# Mutating a minibinder against the bacterial deacylase YbaK

The target is the bacterial Cys-tRNA(Pro)/Cys-tRNA(Cys) deacylase YbaK: MGAKALGVDEHEVIKTLVMEDERKAPLIILMHGDREVSTKNLARFLGVKTVHPCDPKIAEKYTGYKVGGTSPFGTKKTMPIYMEETIAALPRILINAGSRGLLAEMPPSELIRVLHPISVKVGVSP

The starting design is a 66-residue minibinder: DDDDDRFVIILFADENSPKGAEKLFKRIAKAMKKYMKASSPEEREEIAKAIRRLIRALLEYLEKRQ

Predicted structure:
Amino acid sequence: MGAKALGVDEHEVIKTLVMEDERKAPLIILMHGDREVSTKNLARFLGVKTVHPCDPKIAEKYTGYKVGGTSPFGTKKTMPIYMEETIAALPRILINAGSRGLLAEMPPSELIRVLHPISVKVGVSP
Amino acid sequence: DDDDDRFVIILFADENSPKGAEKLFKRIAKAMKKYMKASSPEEREEIAKAIRRLIRALLEYLEKRQ
């Protein structure tokens, strides 16, 4: 969405998705804007039965951000963070910073240093 | 520019930049930069609270412009 306004590659725009497993344990998955998350592969990686997007109001409660502007930085609840491994190879990323259309630009090394995400390979083409 | 420094830049990707929010953008960017550079979890949490407050202020500003 915001990538068109800035003329940037959606592959470099990073989605922050709040998900939960069958036991309602929440997690964050960071994914390229032009990819989807294989919930089957993510559940397999985590060793859980299912993973699905968190209800929007629950996600807002956990993060402190409105849906559409979800940021992995400074969330109200600490949640494990998983990151699609190919994000680390980008020269820079754009990631939502707390409001629709508000993006923080940084090298992925800064995101990794601060958030310590666990690398995963769960991205698929729509 | 700061080639040796990692930086965080806040961009508003809406078609029309909210010019009246420029001061809020600068405050959010400064707070985010401090958050990224903070050396302790306690410092990060205090800055996180400030970031969330500034984001709320930005959202309220944007809603009033409608």
């Amino acid at each position: 969405m915001g990538a068109k306004a800035l003329g940037v590659d959606e592959h470099e725009v990073i989605k922050t998705l709040v998900m939960e497993d069958e036991r309602k344990a929440p997690l964050i998955i960071l994914m390229h804007g032009d990819r989807e998350v294989s919930t089957k592969n993510l559940a397999r990686f985590l060793g859980v039965k299912t993973v699905h997007p968190c209800d929007p109001k629950i996600a807002e409660k956990y993060t402190g951000y409105k849906v559409g502007g979800t940021s992995p930085f400074g969330t109200k609840k600490t949640m494990p963070i998983y990151m699609e491994e190919t994000i680390a190879a980008l020269p820079r990323i754009l990631i939502n910073a707390g409001s629709r259309g508000l993006l923080a630009e940084m090298p992925p090394s800064e995101l990794i240093r601060v958030l310590h995400p666990i690398s995963v390979k769960v991205g698929v083409s729509p | 520019d700061d080639d040796d420094d990692r930086f965080v830049i806040i961009l508003f990707a809406d078609e029309n930049s909210p010019k009246g929010a420029e001061k809020l953008f600068k405050r959010i960017a400064k707070a985010m930069k401090k958050y990224m550079k903070a050396s302790s979890p306690e410092e990060r949490e205090e800055i996180a609270k400030a970031i969330r407050r500034l984001i709320r202020a930005l959202l309220e500003y944007l809603e009033k412009r409608q």

The binder's strand pairs with the target strand around Leu103 and Glu105. Its first helix covers target Phe73, Gly74 and the nearby Glu110 and Val114, while its second runs past target Tyr65, Lys66, Lys76, Gly98 and Ser99.

Every structure and binding verdict here comes from computation, not experiment. The starting design is the first running best.

## 1. F7Y+Y35L

Relative to the running best, is F7Y+Y35L predicted to bind more tightly or more loosely?

Result: More loosely, with no reliable pose. Binder Tyr35 originally rests on target Phe73, Gly74 and Val114 and hydrogen-bonds to the Gly74 backbone, which a leucine side chain cannot do. Binder Phe7 only grazes the target, so Y35L is the likelier cause.

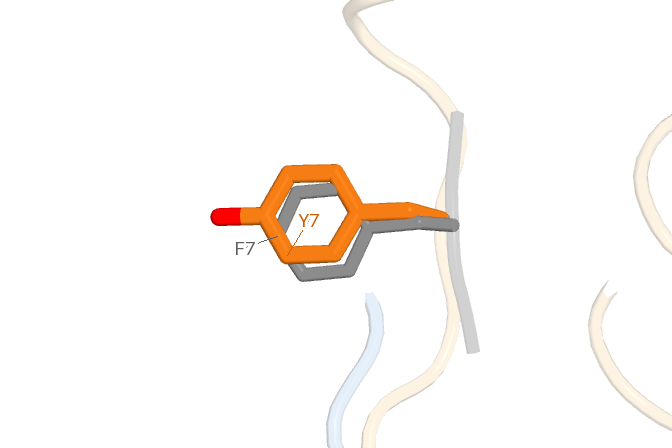
Close-up of F7Y, with the old side chain gray and the new one orange; target residues, blue in these views, are too distant to appear. In every panel, a dashed line is a polar contact in that particular model; the text follows the consensus of the predictions, so the two can differ.

## 2. M32I+L59F

Does predicted binding rise after M32I+L59F?

Result: No, it falls, and the binder's placement becomes uncertain. Binder Met32 normally meets target Phe73, and Leu59 meets target Lys66 and Ser99. Branched isoleucine may suit the first helix poorly, or phenylalanine may crowd those polar residues.

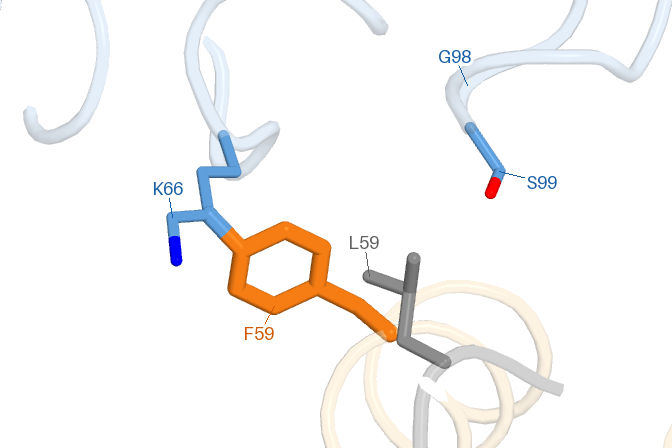
L59F beside target Lys66, Gly98 and Ser99.

## 3. I10Y+A48Y

Is I10Y+A48Y predicted to be the better binder?

Result: No, it is predicted worse, and no dependable complex emerges. In the running best, strand residue Ile10 lies against target Leu102 and Ala104, and helix residue Ala48 against target Gly74. Either spot may lack room for a tyrosine ring.

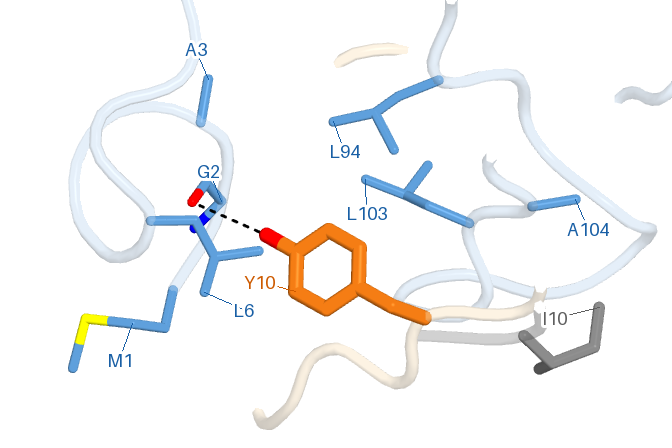
I10Y with target residues including Leu6, Leu94, Leu103 and Ala104.

## 4. R6V+M32I

What does R6V+M32I do to predicted affinity?

Result: It lowers it, leaving the pose unresolved. Valine removes the long, positive side chain that binder Arg6 lays against target Glu110. M32I, at the contact with target Phe73, has now featured in two setbacks, though never alone.

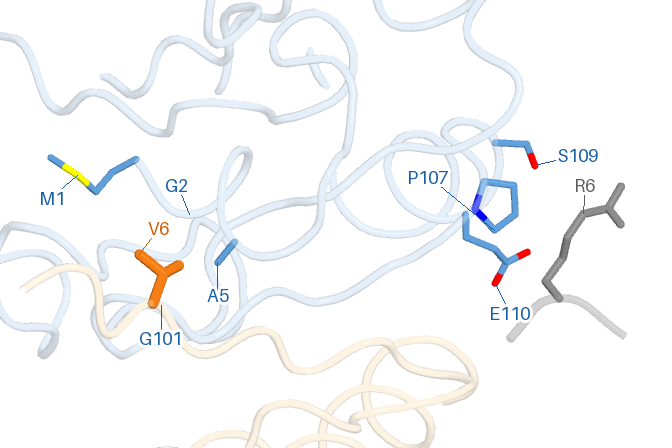
R6V laid onto the earlier design's pose, near target Pro107, Ser109 and Glu110.

## 5. R6N+R52Y

Does R6N+R52Y compromise predicted recognition of the target?

Result: Yes, and the binder finds no convincing position. Besides Arg6 by target Glu110, it gives up Arg52, which stretches from the second helix along target Tyr65 and Lys76 and hydrogen-bonds to the Gly74 backbone. A rigid tyrosine probably cannot reproduce that reach.

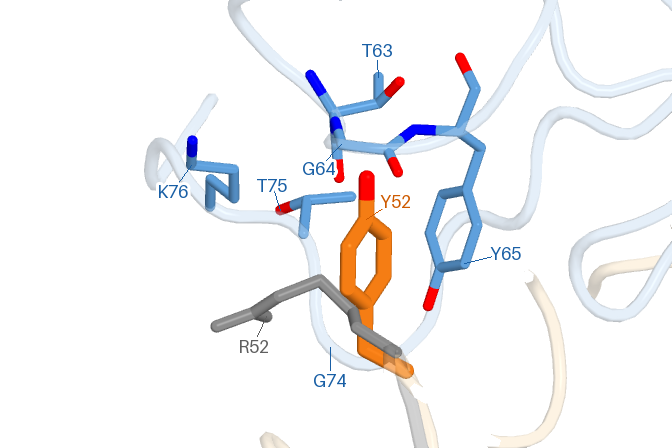
R52Y superimposed on the earlier design's pose, with target Tyr65, Gly74, Thr75 and Lys76.

## 6. I9R+Y35Q

Would I9R+Y35Q hurt the binder's modelled grip?

Result: Yes, it would weaken it, and no trustworthy pose remains. Binder Ile9 pairs with target Glu105 through its backbone, which arginine could in principle also do. Glutamine at binder position 35 can hydrogen-bond but has no ring to cover target Phe73, a plausible cost.

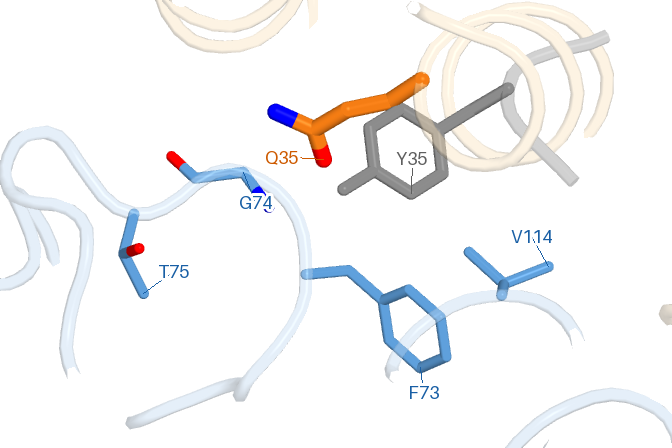
Y35Q near target Phe73, Gly74, Thr75 and Val114.

## 7. F12Q+Y35R

Is F12Q+Y35R expected to be a tighter or a looser binder than the running best?

Result: Looser, with its docking in doubt. Two binder rings go at once: Phe12, which leans on target Gly101, and Tyr35, over the target's Phe73 loop. Flexible polar side chains probably cover these surfaces less well.

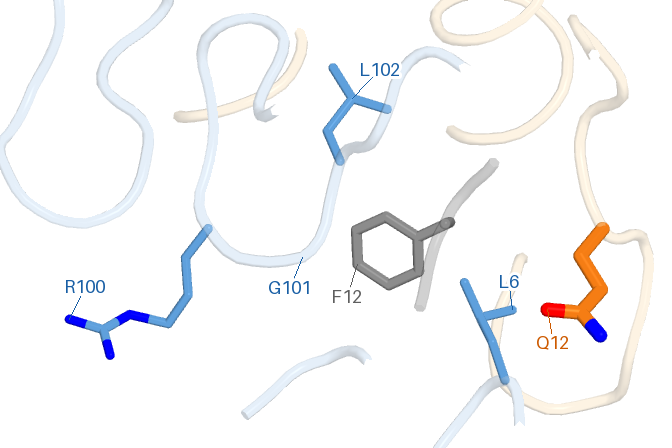
F12Q overlaid on the earlier design's pose, beside target Leu6, Arg100, Gly101 and Leu102.

## 8. I10P+L11F

Does computed binding go up with I10P+L11F?

Result: No, it drops, and the complex cannot be placed reliably. Both mutations sit in the binder's pairing strand, where Ile10 touches target Leu102 and Ala104 and Leu11 bonds to the target Leu103 backbone. Proline lacks an amide hydrogen and distorts strands, making it the natural suspect.

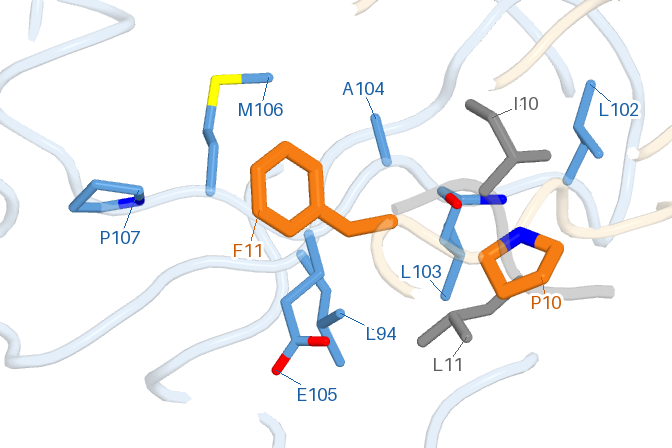
I10P+L11F laid onto the earlier design's pose, along target Leu102 through Pro107.

## 9. K37L+L58F

Is K37L+L58F predicted to outperform the running best?

Result: No, it is predicted comparable and is not kept. Binder position 37 makes no lasting target contact either way. Phe58 touches target Ser99 where Leu58 touched Leu102, and binder Ile9 picks up Leu102. The contacts rearrange without evident profit.

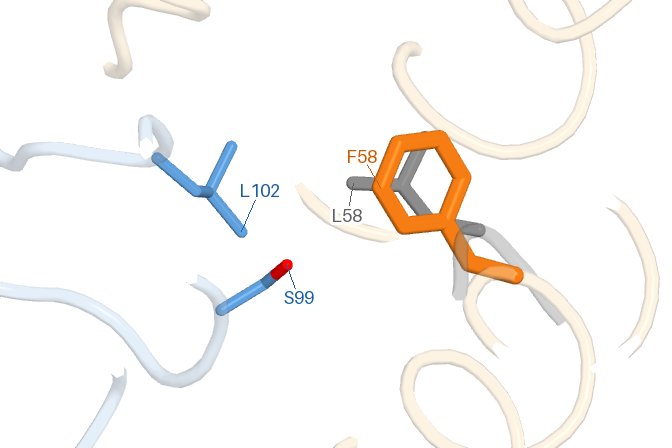
L58F next to target Ser99 and Leu102.

## 10. R6N+V8K

How does R6N+V8K affect predicted affinity?

Result: It raises it, and this design becomes the running best. Binder Asn6 meets target Pro107, where Arg6 met Glu110. Val8 lay on target Met106, whereas Lys8 lies against Glu105 and takes up the backbone pairing with it.

With binder Ile9 now on target Leu102, the strand appears to slip by one residue, and lysine may suit its acidic neighbour. The presence of R6N here also points toward R52Y as the problem in design 5.

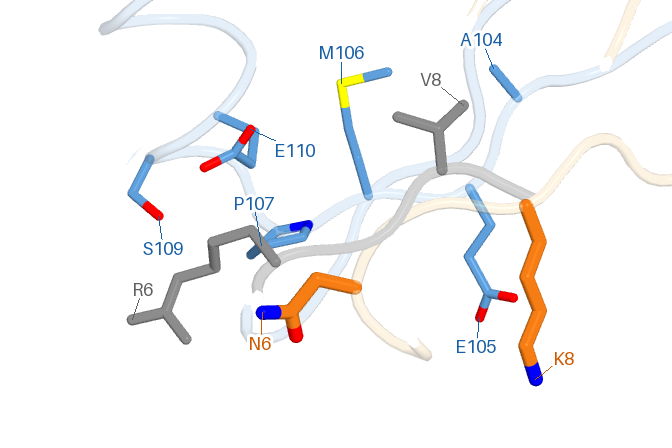
R6N+V8K with target Glu105, Met106, Pro107 and Glu110.

## 11. I9L+D14P

Does I9L+D14P impair modelled recognition?

Result: No, recognition improves, and both mutations are carried forward. Binder Leu9 covers target Leu102 and Ala104 as isoleucine did, and Ile55 gains Leu102. Position 14 stays clear of the target. Leucine may fit the hydrophobic patch better, or proline may stiffen the binder's loop; the contacts do not decide it.

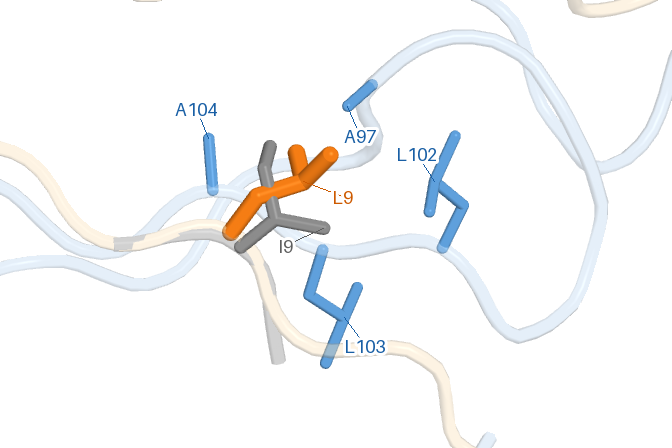
I9L among target Ala97, Leu102, Leu103 and Ala104.

## 12. N6I+Y35H

Would N6I+Y35H loosen the binder's predicted hold?

Result: Yes, by a large margin, with no credible pose. Isoleucine replaces the polar binder Asn6 beside target Pro107 and Glu110. Histidine keeps a ring at binder position 35 but may be too short to match tyrosine's bond to target Gly74. This is the fourth Tyr35 replacement to lose, each with a partner mutation.

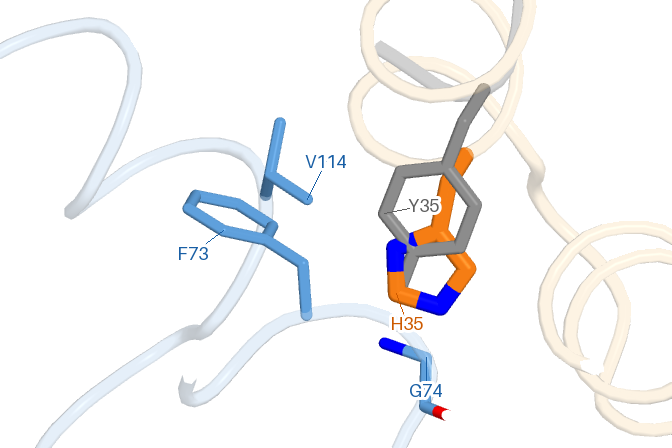
Y35H beside target Phe73, Gly74 and Val114.

## 13. L11Q+F25Y

Compared with the running best, is L11Q+F25Y predicted tighter or looser?

Result: Neither; it is about level, and the running best stands. Binder Gln11 only brushes target Leu102, which leucine pressed against, while Tyr25 preserves phenylalanine's contact with it. Binder Ile10 gains target Leu6 and Glu105, perhaps offsetting the loss.

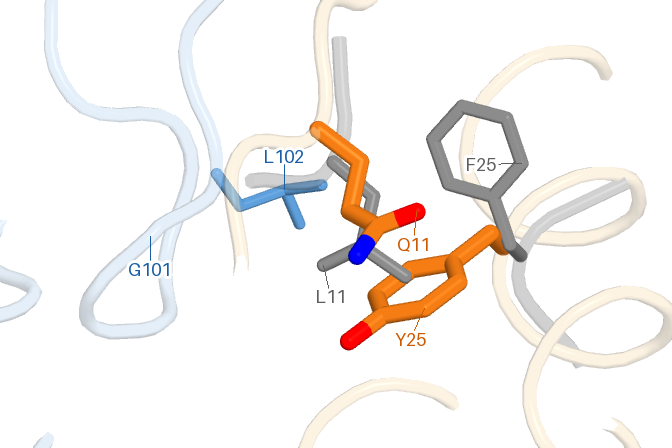
L11Q+F25Y near target Gly101 and Leu102.

## 14. M36S+R56L

Does predicted binding increase after M36S+R56L?

Result: No, it falls sharply, and the pose is no longer dependable. Binder Met36 fills the space among target Phe73, Met106, Glu110 and Val114, which serine is too small to span. Binder Arg56 merely skims target Gly64, so lost packing at position 36 is the more likely explanation.

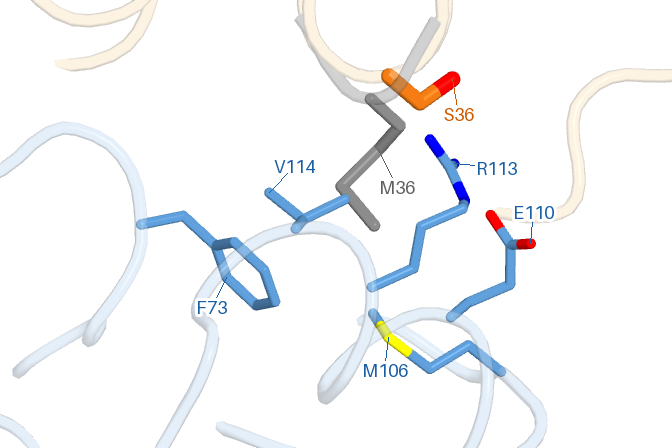
M36S placed on the earlier design's pose, with target Phe73, Met106, Glu110, Arg113 and Val114.

## 15. D4N+L59V

Is D4N+L59V predicted to be the stronger binder?

Result: Yes, and it takes over as the running best. Binder position 4 remains out of steady contact, and Val59 keeps leucine's contacts with target Lys66 and Ser99. Binder Glu63 now forms a salt bridge with Lys66, and Arg52 hydrogen-bonds to the target Thr75 backbone. The smaller valine may let the helix settle, although D4N could also contribute.

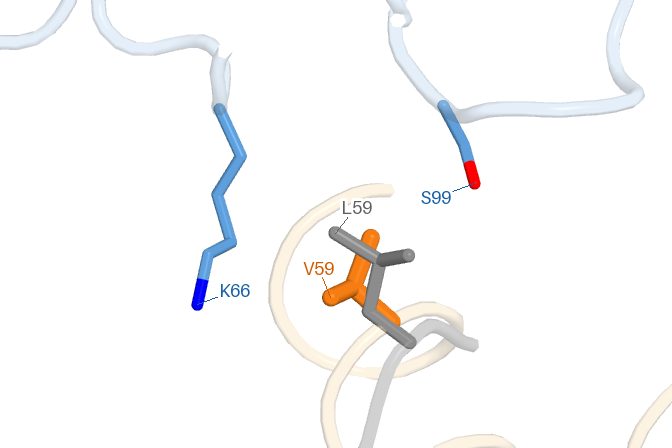
L59V by target Lys66 and Ser99.

## 16. I28L+I55M

What happens to computed affinity with I28L+I55M?

Result: It goes down, so neither mutation is kept. Binder position 28 stays at the fringe of target Leu102. Met55 retains target Tyr65, Gly98 and Leu102 and adds Ser99, but binder Val59 loses Ser99 and Asn6 loses target Glu110. The longer methionine may displace its neighbours, though the contacts give no clear cause.

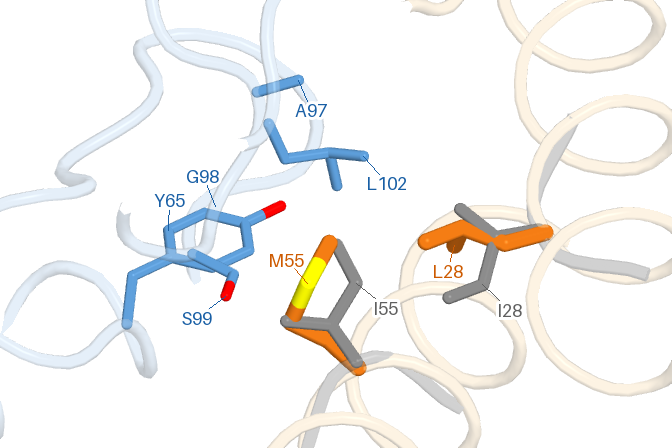
I28L+I55M with target Tyr65, Ala97, Gly98, Ser99 and Leu102.

## 17. I51Y+V59N

Does I51Y+V59N compromise predicted recognition?

Result: No, it improves it, giving a new running best. Binder Ile51 hardly reached target Tyr65, whereas Tyr51 lies against Tyr65 and Ala97 and hydrogen-bonds to the Ala97 backbone. Binder Asn59 trades valine's packing for a hydrogen bond to target Ser99. Both suit loops rich in polar groups, and their shares of the gain cannot be separated.

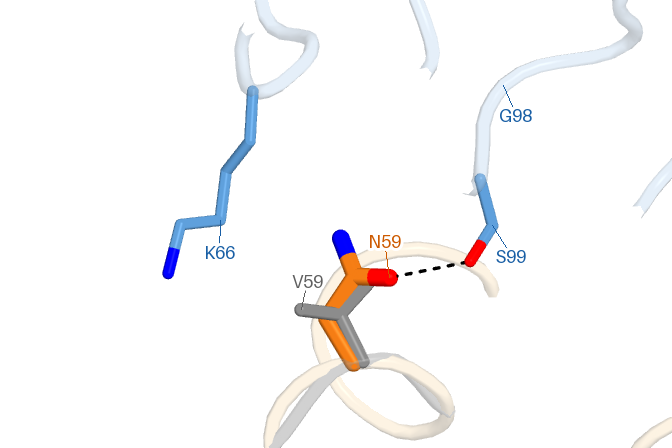
V59N beside target Lys66, Gly98 and Ser99.

## 18. K30R+M36F

Would K30R+M36F hurt the binder's modelled grip?

Result: No, it should hold about steady, and the running best is retained. Binder position 30 has no persistent target contact. Phe36 reproduces methionine's packing on target Phe73, Met106, Glu110 and Val114, along with its backbone hydrogen bond to Arg113. Set beside M36S, this suggests that hydrophobic bulk matters more here than exact shape.

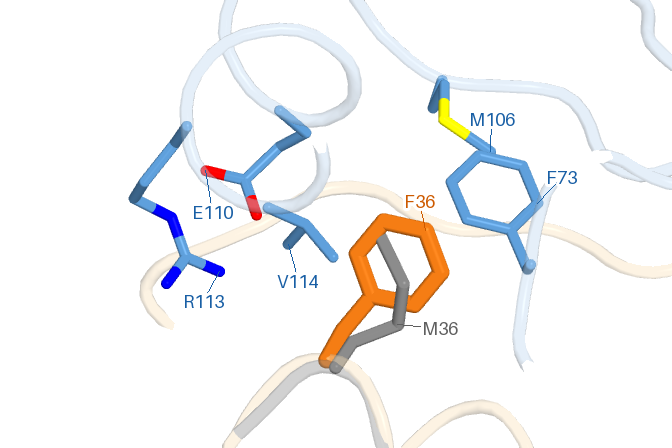
M36F among target Phe73, Met106, Glu110, Arg113 and Val114.

## 19. M32F+A48N

Relative to the running best, is M32F+A48N predicted to bind more tightly or more loosely?

Result: Neither; it roughly matches and is not adopted. Binder Phe32 extends methionine's contact with target Phe73 to Ala104 and Met106, and Asn48 stays on target Gly74. Meanwhile binder Tyr51 loses its packing on target Ala97 and Ile55 loses Ser99, which may cancel any benefit.

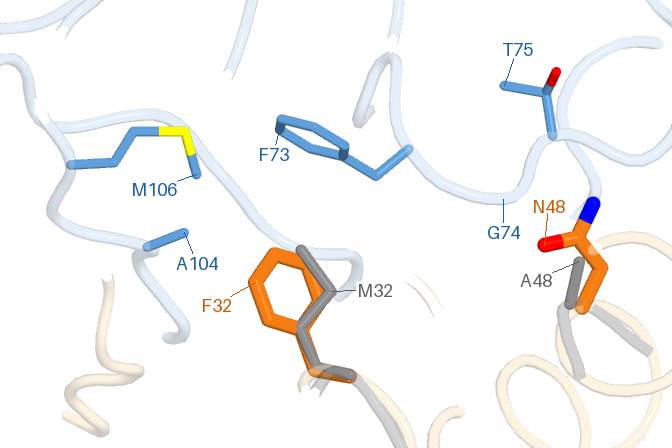
M32F+A48N with target Phe73, Gly74, Thr75, Ala104 and Met106.

## What the target wants

The best design overall is design 17: DDDNDNFKLILFAPENSPKGAEKLFKRIAKAMKKYMKASSPEEREEIAKAYRRLIRALNEYLEKRQ

It carries D4N+R6N+V8K+I9L+D14P+I51Y+L59N, has a confidently modelled interface and is predicted to bind far better than the start.

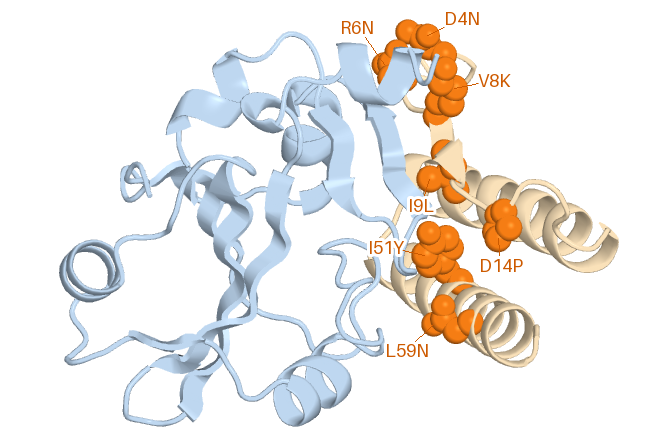
The final complex, with the target pale blue, the binder pale orange and side chains that differ from the start as orange spheres.

The mutations came in pairs, so preferences at single positions are inferences. The predictions favor a binder strand whose backbone pairs with target Glu105, Leu103 and Gly101 through Lys8, Ile10 and Phe12. Binder Leu9 supplies hydrophobic cover for target Ala104, and polar Asn6 sits beside target Pro107 and Glu110.

Around target Phe73, they favor tyrosine at binder position 35, bonded to the Gly74 backbone, and methionine or phenylalanine at 32 and 36. Along the second helix, they favor side chains that reach polar groups on the target's loops: Tyr51 to Ala97, Arg52 to Gly74, Asn59 to Ser99 and Glu63 to Lys66.

The predictions argue against replacing binder Tyr35 or Arg52, shrinking position 36, and putting proline in the pairing strand. Isoleucine at 32, methionine at 55, valine or isoleucine at 6, and aromatic rings at 10, 48 or 59 also appear only in designs predicted to bind less well.